# Mutating a helical minibinder against a DUF4160 protein

The target was a DUF4160 domain-containing protein from Actinomycetes, possibly just one domain of it. Nothing was tested at the bench, and all structures and effects on binding were computed.

Target sequence: MPKLSFFYGISIYMYPRDHNPPHFHAIYGEFSAQVLISNGLLVNGSLPRRAERLVREWLHAHQNEIYQAWINLQGGKSVEAIEPLR

Starting design: SGELLDLAKAESKALHDEYHRALDRFLMAQNDGGSSPGEVRRAKREMRRAYRRANREFRRVMRKYPGMTEEDRQDFMEFMFA

Predicted structure:
């Protein structure tokens, strides 16, 4: 399972052959959530407010790359790590 | 320098391994359509417990080796949790 990025203690994962709609998983300490790529909505979990804000900033900065990673993984291709949030 | 980082990693390896095993089990259970809600809840609880143990060890080791450089402290955090 590829880890796409790590920043401020937040790990970003994406699964191959996952269900729609396009999403990734954010892990922050004991917290986890699925995050919709289209709009940054958190589903199936929660993150502390600051971590949620940082994840959305990262999504906004890299949305096209993140969506392309989703497409590649669902198509059976590997993906490269995405630049962490500064 | 790097010797303190190596000691910190070695000292924390058991809890690092426990945390990452529990995290992997949780992530797989959450994404597997065959896992029951109870199985997912149990895996999340085990991951949370393992995280708390690993984080307590991380803090203890950071206090034990205050001479680590900032770069080594960052590498240790990434070892434990990334």

The 82-residue binder met the target with three helices. Helix 1 lay against target Met1, Tyr13, Tyr15, Ile27 and Ser32. Helix 2 faced the target's Gly29–Glu30 loop, while helix 3 and the C-terminus rested on target Phe6. Every mutation below was made in the binder, starting from the best design so far.

## Helix 1 and the C-terminus

Step 1 combined p.Phe26Tyr and p.Leu27Glu. Phe26 had touched target Ser32, and Leu27 had nestled among target Met1, Tyr13, Tyr15 and Ile27. The variant was predicted to bind more loosely and was dropped. It could not be placed reliably on the target. A carboxylate may have been costly in that largely nonpolar patch, though the added hydroxyl could also have mattered.

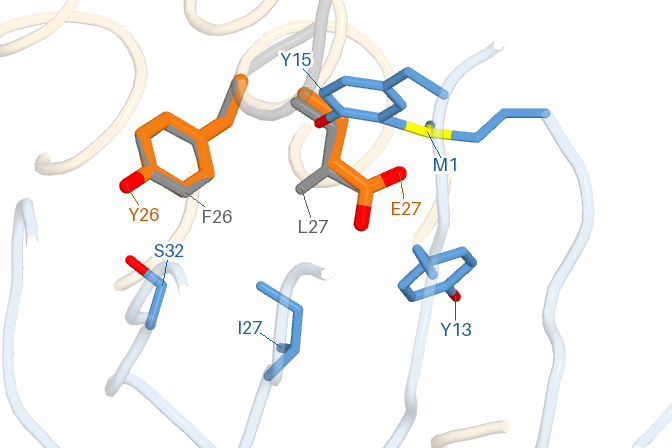
Mutations p.Phe26Tyr and p.Leu27Glu, laid onto the earlier pose near target Met1, Tyr13, Tyr15, Ile27 and Ser32, with old side chains gray, new ones orange and target residues blue. In every panel, a dashed line is a polar contact in that particular model; the text goes by what most predictions agree on, which may be fewer bonds.

Step 2 paired p.Asp24Met with p.Ala82Tyr. Asp24 had no consistent partner, while Ala82 touched target Phe6 and made a backbone hydrogen bond to target Lys3. The result was likely a better binder, and both mutations were kept. Met24 only grazed target Met1, but Tyr82 spread across target Lys3, Ser5, Phe6 and Ser11 and hydrogen-bonded to the Lys3 and Ser5 backbone. The ring's coverage was a plausible source of the gain, though neither change was tested alone.

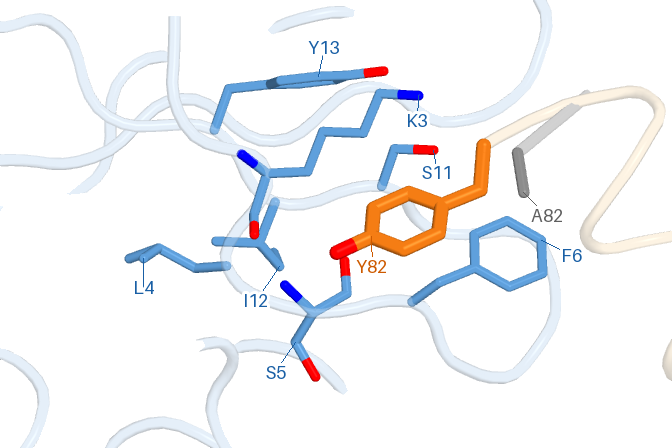
Mutation p.Ala82Tyr beside target Lys3 to Phe6 and Ser11 to Tyr13.

## The target's Gly29–Glu30 loop

Step 3 made p.Arg52Thr, replacing a side chain that formed a salt bridge with target Glu30. Predicted binding worsened, so Arg52 stayed. Thr52 made no lasting contact, and binder Tyr51 also lost touch with Glu30. Threonine, short and neutral, presumably could not replace the ion pair.

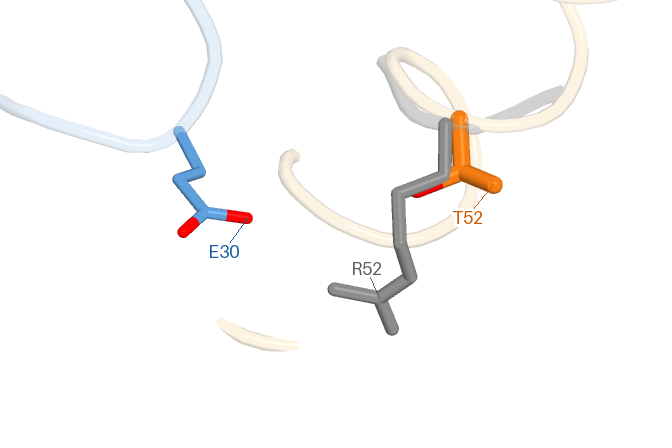
Mutation p.Arg52Thr beside target Glu30.

Step 4 introduced p.Met47Arg, where methionine had only brushed target Gly29 and Glu30. The mutation was predicted to be beneficial and was carried forward. Arg47 lay against Glu30 and hydrogen-bonded to the backbone of both residues, while binder Gln30 gained a hydrogen bond to target His25. A long, positively charged donor seemed to suit this acidic loop.

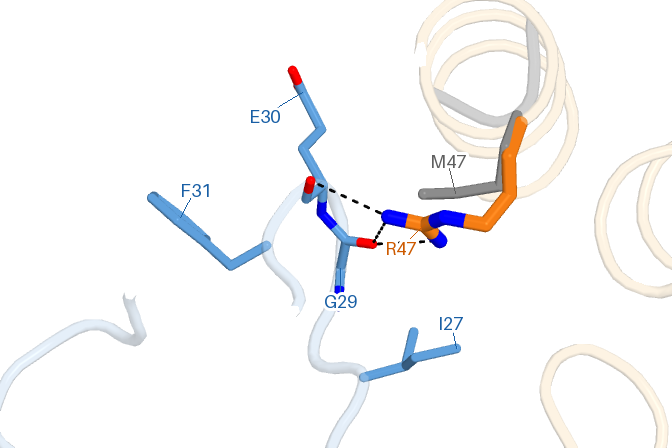
Mutation p.Met47Arg beside target Ile27, Gly29, Glu30 and Phe31.

## Around target Ile27, Glu30 and Ser32

Step 5 combined p.Phe26Ile and p.Gln74Trp. Phe26 had leaned on target Ile27 and Ser32, and Gln74 had skimmed target Phe6. Modelled binding was far looser, and the pair was discarded. No dependable pose emerged, so the cost of losing one aromatic ring could not be separated from that of adding another.

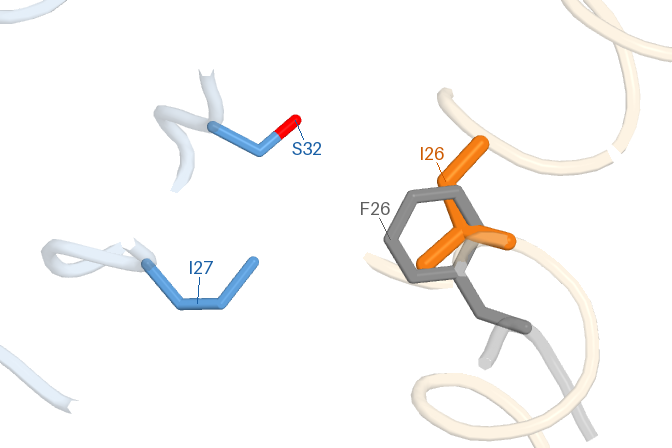
Mutation p.Phe26Ile near target Ile27 and Ser32.

Step 6 made p.Leu23Asn and p.Leu27Met. Leu23 had met target Ile27, and Leu27 had met target Met1, Tyr13 and Tyr15. This was likely a much poorer binder and was not kept. Its placement was again uncertain. A polar amide facing isoleucine was a reasonable suspect, but methionine could not be cleared.

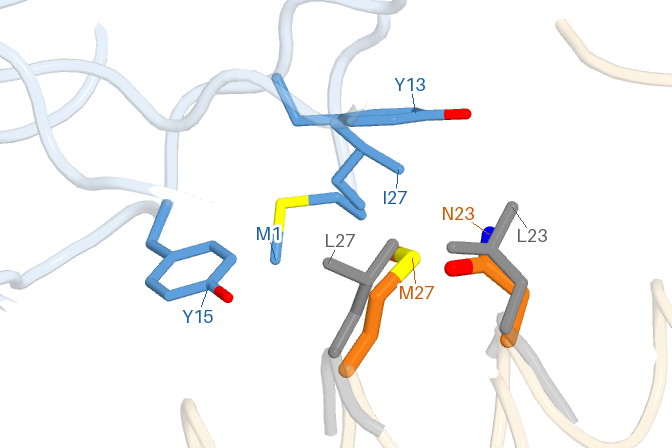
Mutations p.Leu23Asn and p.Leu27Met, laid onto the earlier pose near target Met1, Tyr13, Tyr15 and Ile27.

Step 7 paired p.Leu23Val, at the contact with target Ile27, with p.Arg47Leu, at the hydrogen bonds to target Gly29 and Glu30. Computed binding worsened sharply, and both were set aside. Val23 still reached Ile27 and added target Tyr13, but Leu47 hardly met Gly29. Losing arginine's charge and donors probably hurt, although valine may have contributed.

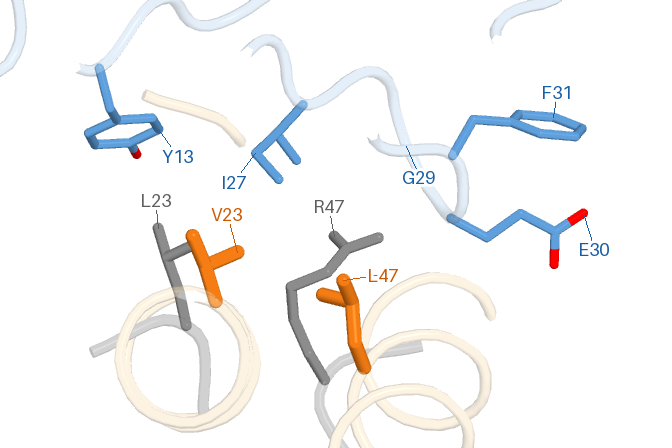
Mutations p.Leu23Val and p.Arg47Leu beside target Tyr13, Ile27 and Gly29 to Phe31.

Step 8 made p.Arg52Asp at the salt bridge to target Glu30. It was predicted to be strongly detrimental and was dropped. Asp52 put a negative charge close to Glu30. Trading attraction for repulsion would explain why this cost more than threonine had.

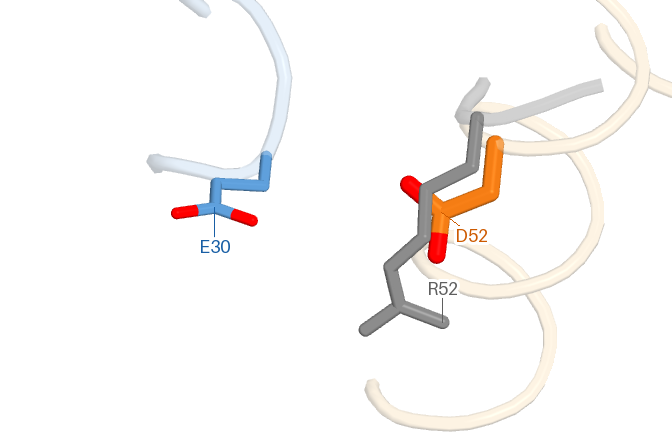
Mutation p.Arg52Asp beside target Glu30.

## Target Tyr15 and Phe6

Step 9 combined p.Asn31Ser and p.Glu78Lys. Asn31 had rested on target Tyr15, and Glu78 on target Phe6. The variant was expected to bind more tightly and became the best design so far. Both contacts persisted, and Ser31 added hydrogen bonds to target Asp18 and His25. Binder Gln30 now reached target Gln34 and Asn44, and binder Phe81 made a backbone hydrogen bond to target Tyr13. The small hydroxyl may have fitted this polar spot better, but the charge reversal could equally have helped.

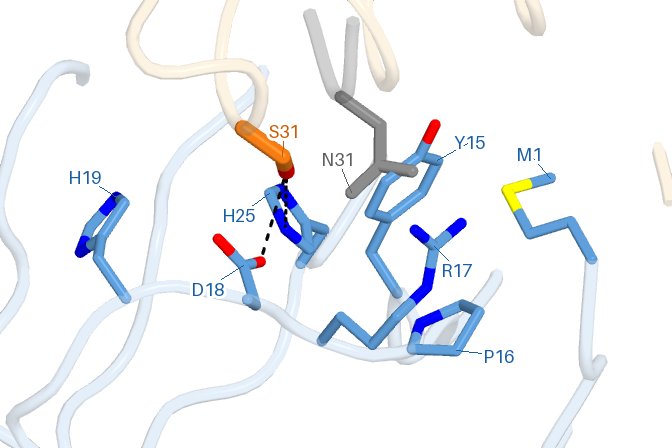
Mutation p.Asn31Ser among target Met1, Tyr15 to His19, and His25.

## Helix 2

Step 10 made p.Lys44Glu, where lysine had just reached target Ser32. The predicted binder was on par with the best design so far, so Lys44 stayed. Glu44 hydrogen-bonded to Ser32, but at such a peripheral position the bond may only have replaced one to water.

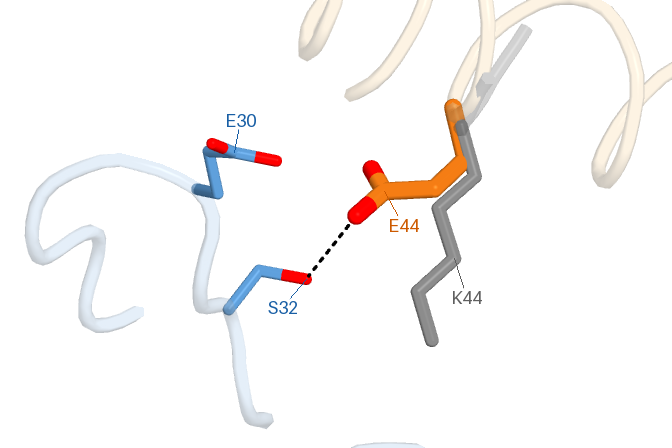
Mutation p.Lys44Glu near target Glu30 and Ser32.

Step 11 made p.Arg47Tyr, replacing the hydrogen-bond donor to target Gly29 and Glu30. Modelled binding worsened, and arginine was retained. Tyr47 preserved those backbone bonds, added one to target Phe31 and touched target Ile27. However, binder Phe81 and Tyr82 lost their backbone bonds to target Tyr13. Local hydrogen bonding evidently was not enough, perhaps because the positive charge mattered or the ring shifted the binder.

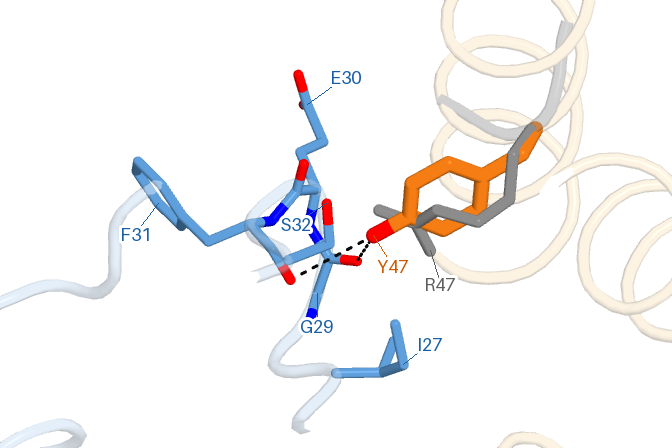
Mutation p.Arg47Tyr beside target Ile27 and Gly29 to Ser32.

## Target Met1, Tyr13 and the N-terminal strand

Step 12 combined p.Leu23Phe and p.Met24Phe. Leu23 had sat against target Tyr13 and Ile27, and Met24 against target Met1. The pair was predicted to be highly detrimental and was discarded. Phe23 kept its partners, but Phe24 found none, and binder Leu27 lost target Tyr13 and His25. Binder Asp32 also came near the like-charged target Asp18. The added bulk may have displaced helix 1.

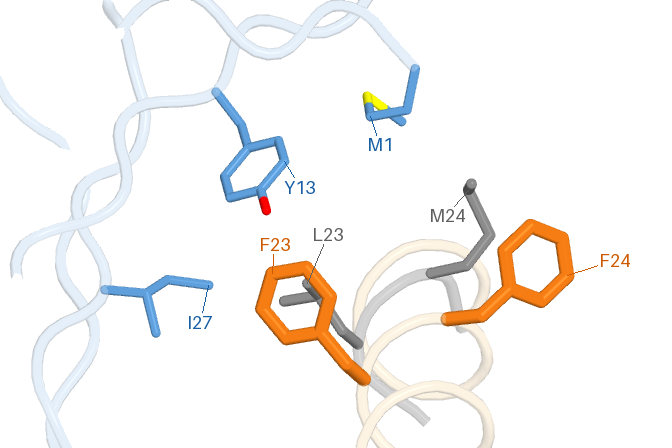
Mutations p.Leu23Phe and p.Met24Phe near target Met1, Tyr13 and Ile27.

Step 13 paired p.Met24Gln with p.Tyr82Ala. Met24 had touched target Met1, and Tyr82 had covered target Lys3, Ser5, Phe6, Ser11 and Tyr13. Binding was likely looser, so neither was adopted. Gln24 scarcely reached Met1. Ala82 held its backbone bonds to Lys3 and Tyr13 but rested only on Phe6, and binder Phe81 lost its bond to Tyr13. Either substitution could have cost useful packing.

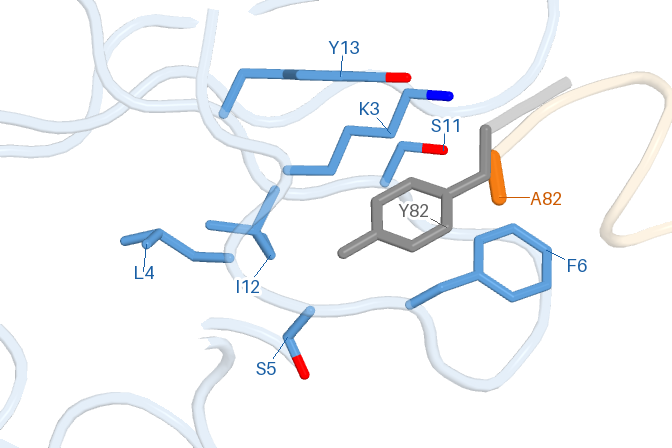
Mutation p.Tyr82Ala beside target Lys3 to Phe6 and Ser11 to Tyr13.

Step 14 removed the same ring with p.Tyr82Ala, now alongside p.Lys78Arg at the contact with target Phe6. The result was a poorer predicted binder and was dropped. Arg78 still met Phe6, while the C-terminus lost the same contacts as in step 13. That shared pattern pointed to the tyrosine without isolating it.

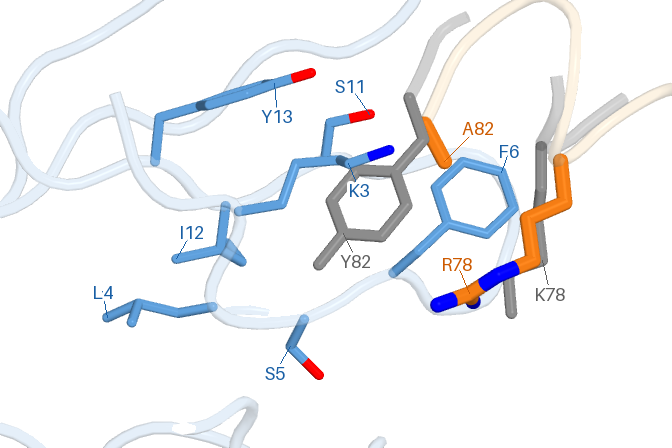
Mutations p.Lys78Arg and p.Tyr82Ala beside target Lys3 to Phe6 and Ser11 to Tyr13.

## Contacts along the three helices

Step 15 combined p.Arg47His and p.Met77Leu. Arg47 had bonded to the target's Gly29–Glu30 backbone, and Met77 had lain on target Phe6. Computed binding worsened greatly, and both were rejected. Leu77 stayed on Phe6, but His47 only grazed target Ile27 and Gly29, and the C-terminal backbone bonds to target Tyr13 disappeared. Histidine, shorter and mostly neutral, was the likelier cause, though leucine's share was unknown.

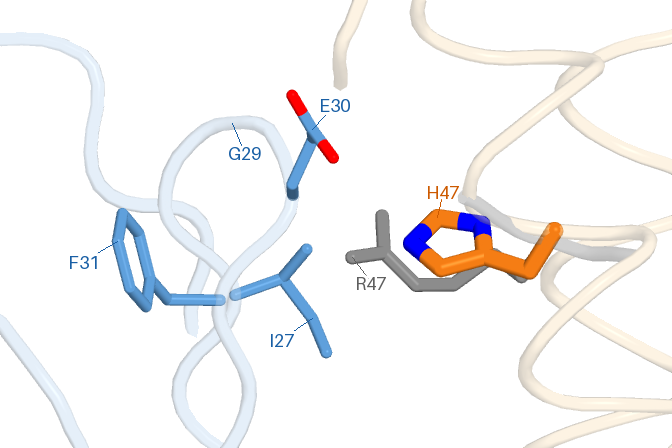
Mutation p.Arg47His beside target Ile27 and Gly29 to Phe31.

Step 16 made p.Phe26Leu at the contact with target Ser32. It was predicted to be detrimental, so Phe26 stayed. Leu26 made only glancing contact, binder Gln30 lost target Gln34 and Asn44, and binder Ser31 lost its bond to target His25. The ring may have helped seat this polar end of the helix.

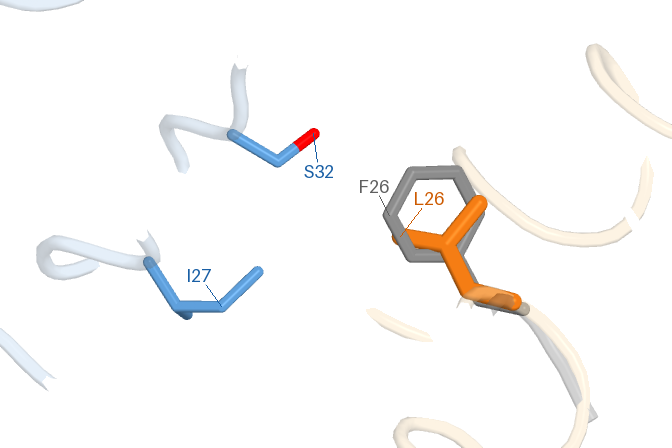
Mutation p.Phe26Leu near target Ile27 and Ser32.

Step 17 made p.Leu27Val, where leucine had touched target Met1, Tyr13 and His25. Expected binding was about level with the best design so far, and Leu27 was retained. Val27 kept Met1 and His25 and exchanged Tyr13 for target Tyr15, while binder Leu23 reached Met1. The patch apparently accommodated either branched hydrophobe.

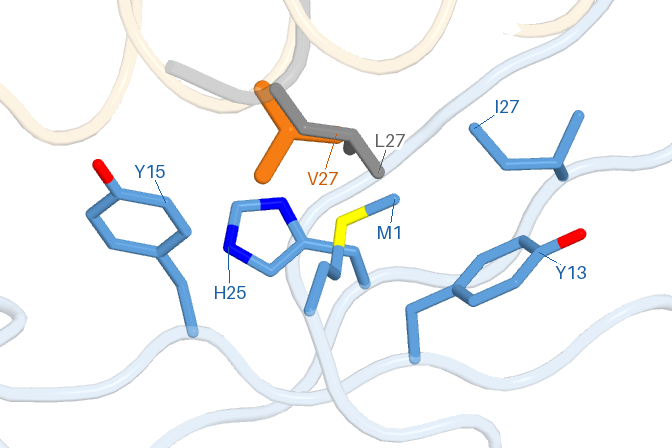
Mutation p.Leu27Val among target Met1, Tyr13, Tyr15, His25 and Ile27.

## What the target favored

The best design overall came from step 9 and carried p.Asp24Met, p.Asn31Ser, p.Met47Arg, p.Glu78Lys and p.Ala82Tyr. It was predicted to bind far better than the start, with a confidently modelled interface.

Final design: SGELLDLAKAESKALHDEYHRALMRFLMAQSDGGSSPGEVRRAKRERRRAYRRANREFRRVMRKYPGMTEEDRQDFMKFMFY

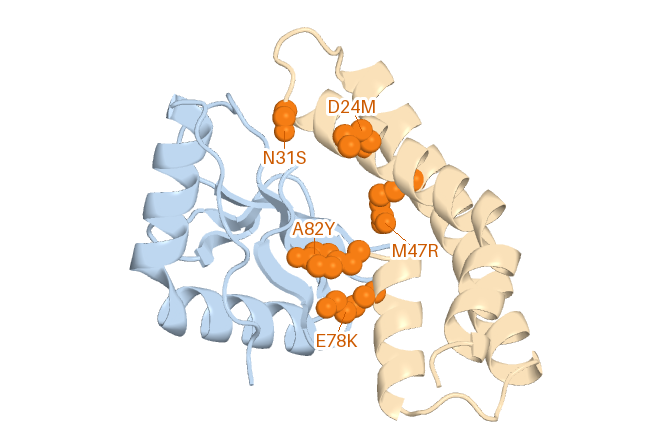
The final complex, with the target pale blue, the binder pale orange and side chains that differ from the start as orange spheres.

The clearest predicted preference was for arginine at binder positions 47 and 52, facing the target's Gly29–Glu30 loop. On helix 1, the predictions favored Phe26 against target Ser32 and medium-sized hydrophobes over target Met1, Tyr13 and Ile27: Leu23, Met24, and leucine or valine at 27. They also favored Tyr82 across target Lys3, Ser5, Phe6 and Ser11, and Ser31 bonding to target Asp18 and His25, with Lys78 joining Met77 on target Phe6. The support for positions 23, 24, 31, 77, 78 and 82 came only from paired mutations.

The predictions argued against an acid at binder position 52, neutral replacements for either arginine, and a smaller aliphatic residue at 26. More tentatively, they disfavored polar residues at 23 or 27 and paired aromatic rings at 23 and 24. Extra hydrogen bonds alone, as at positions 44 and 47, did not ensure better predicted binding.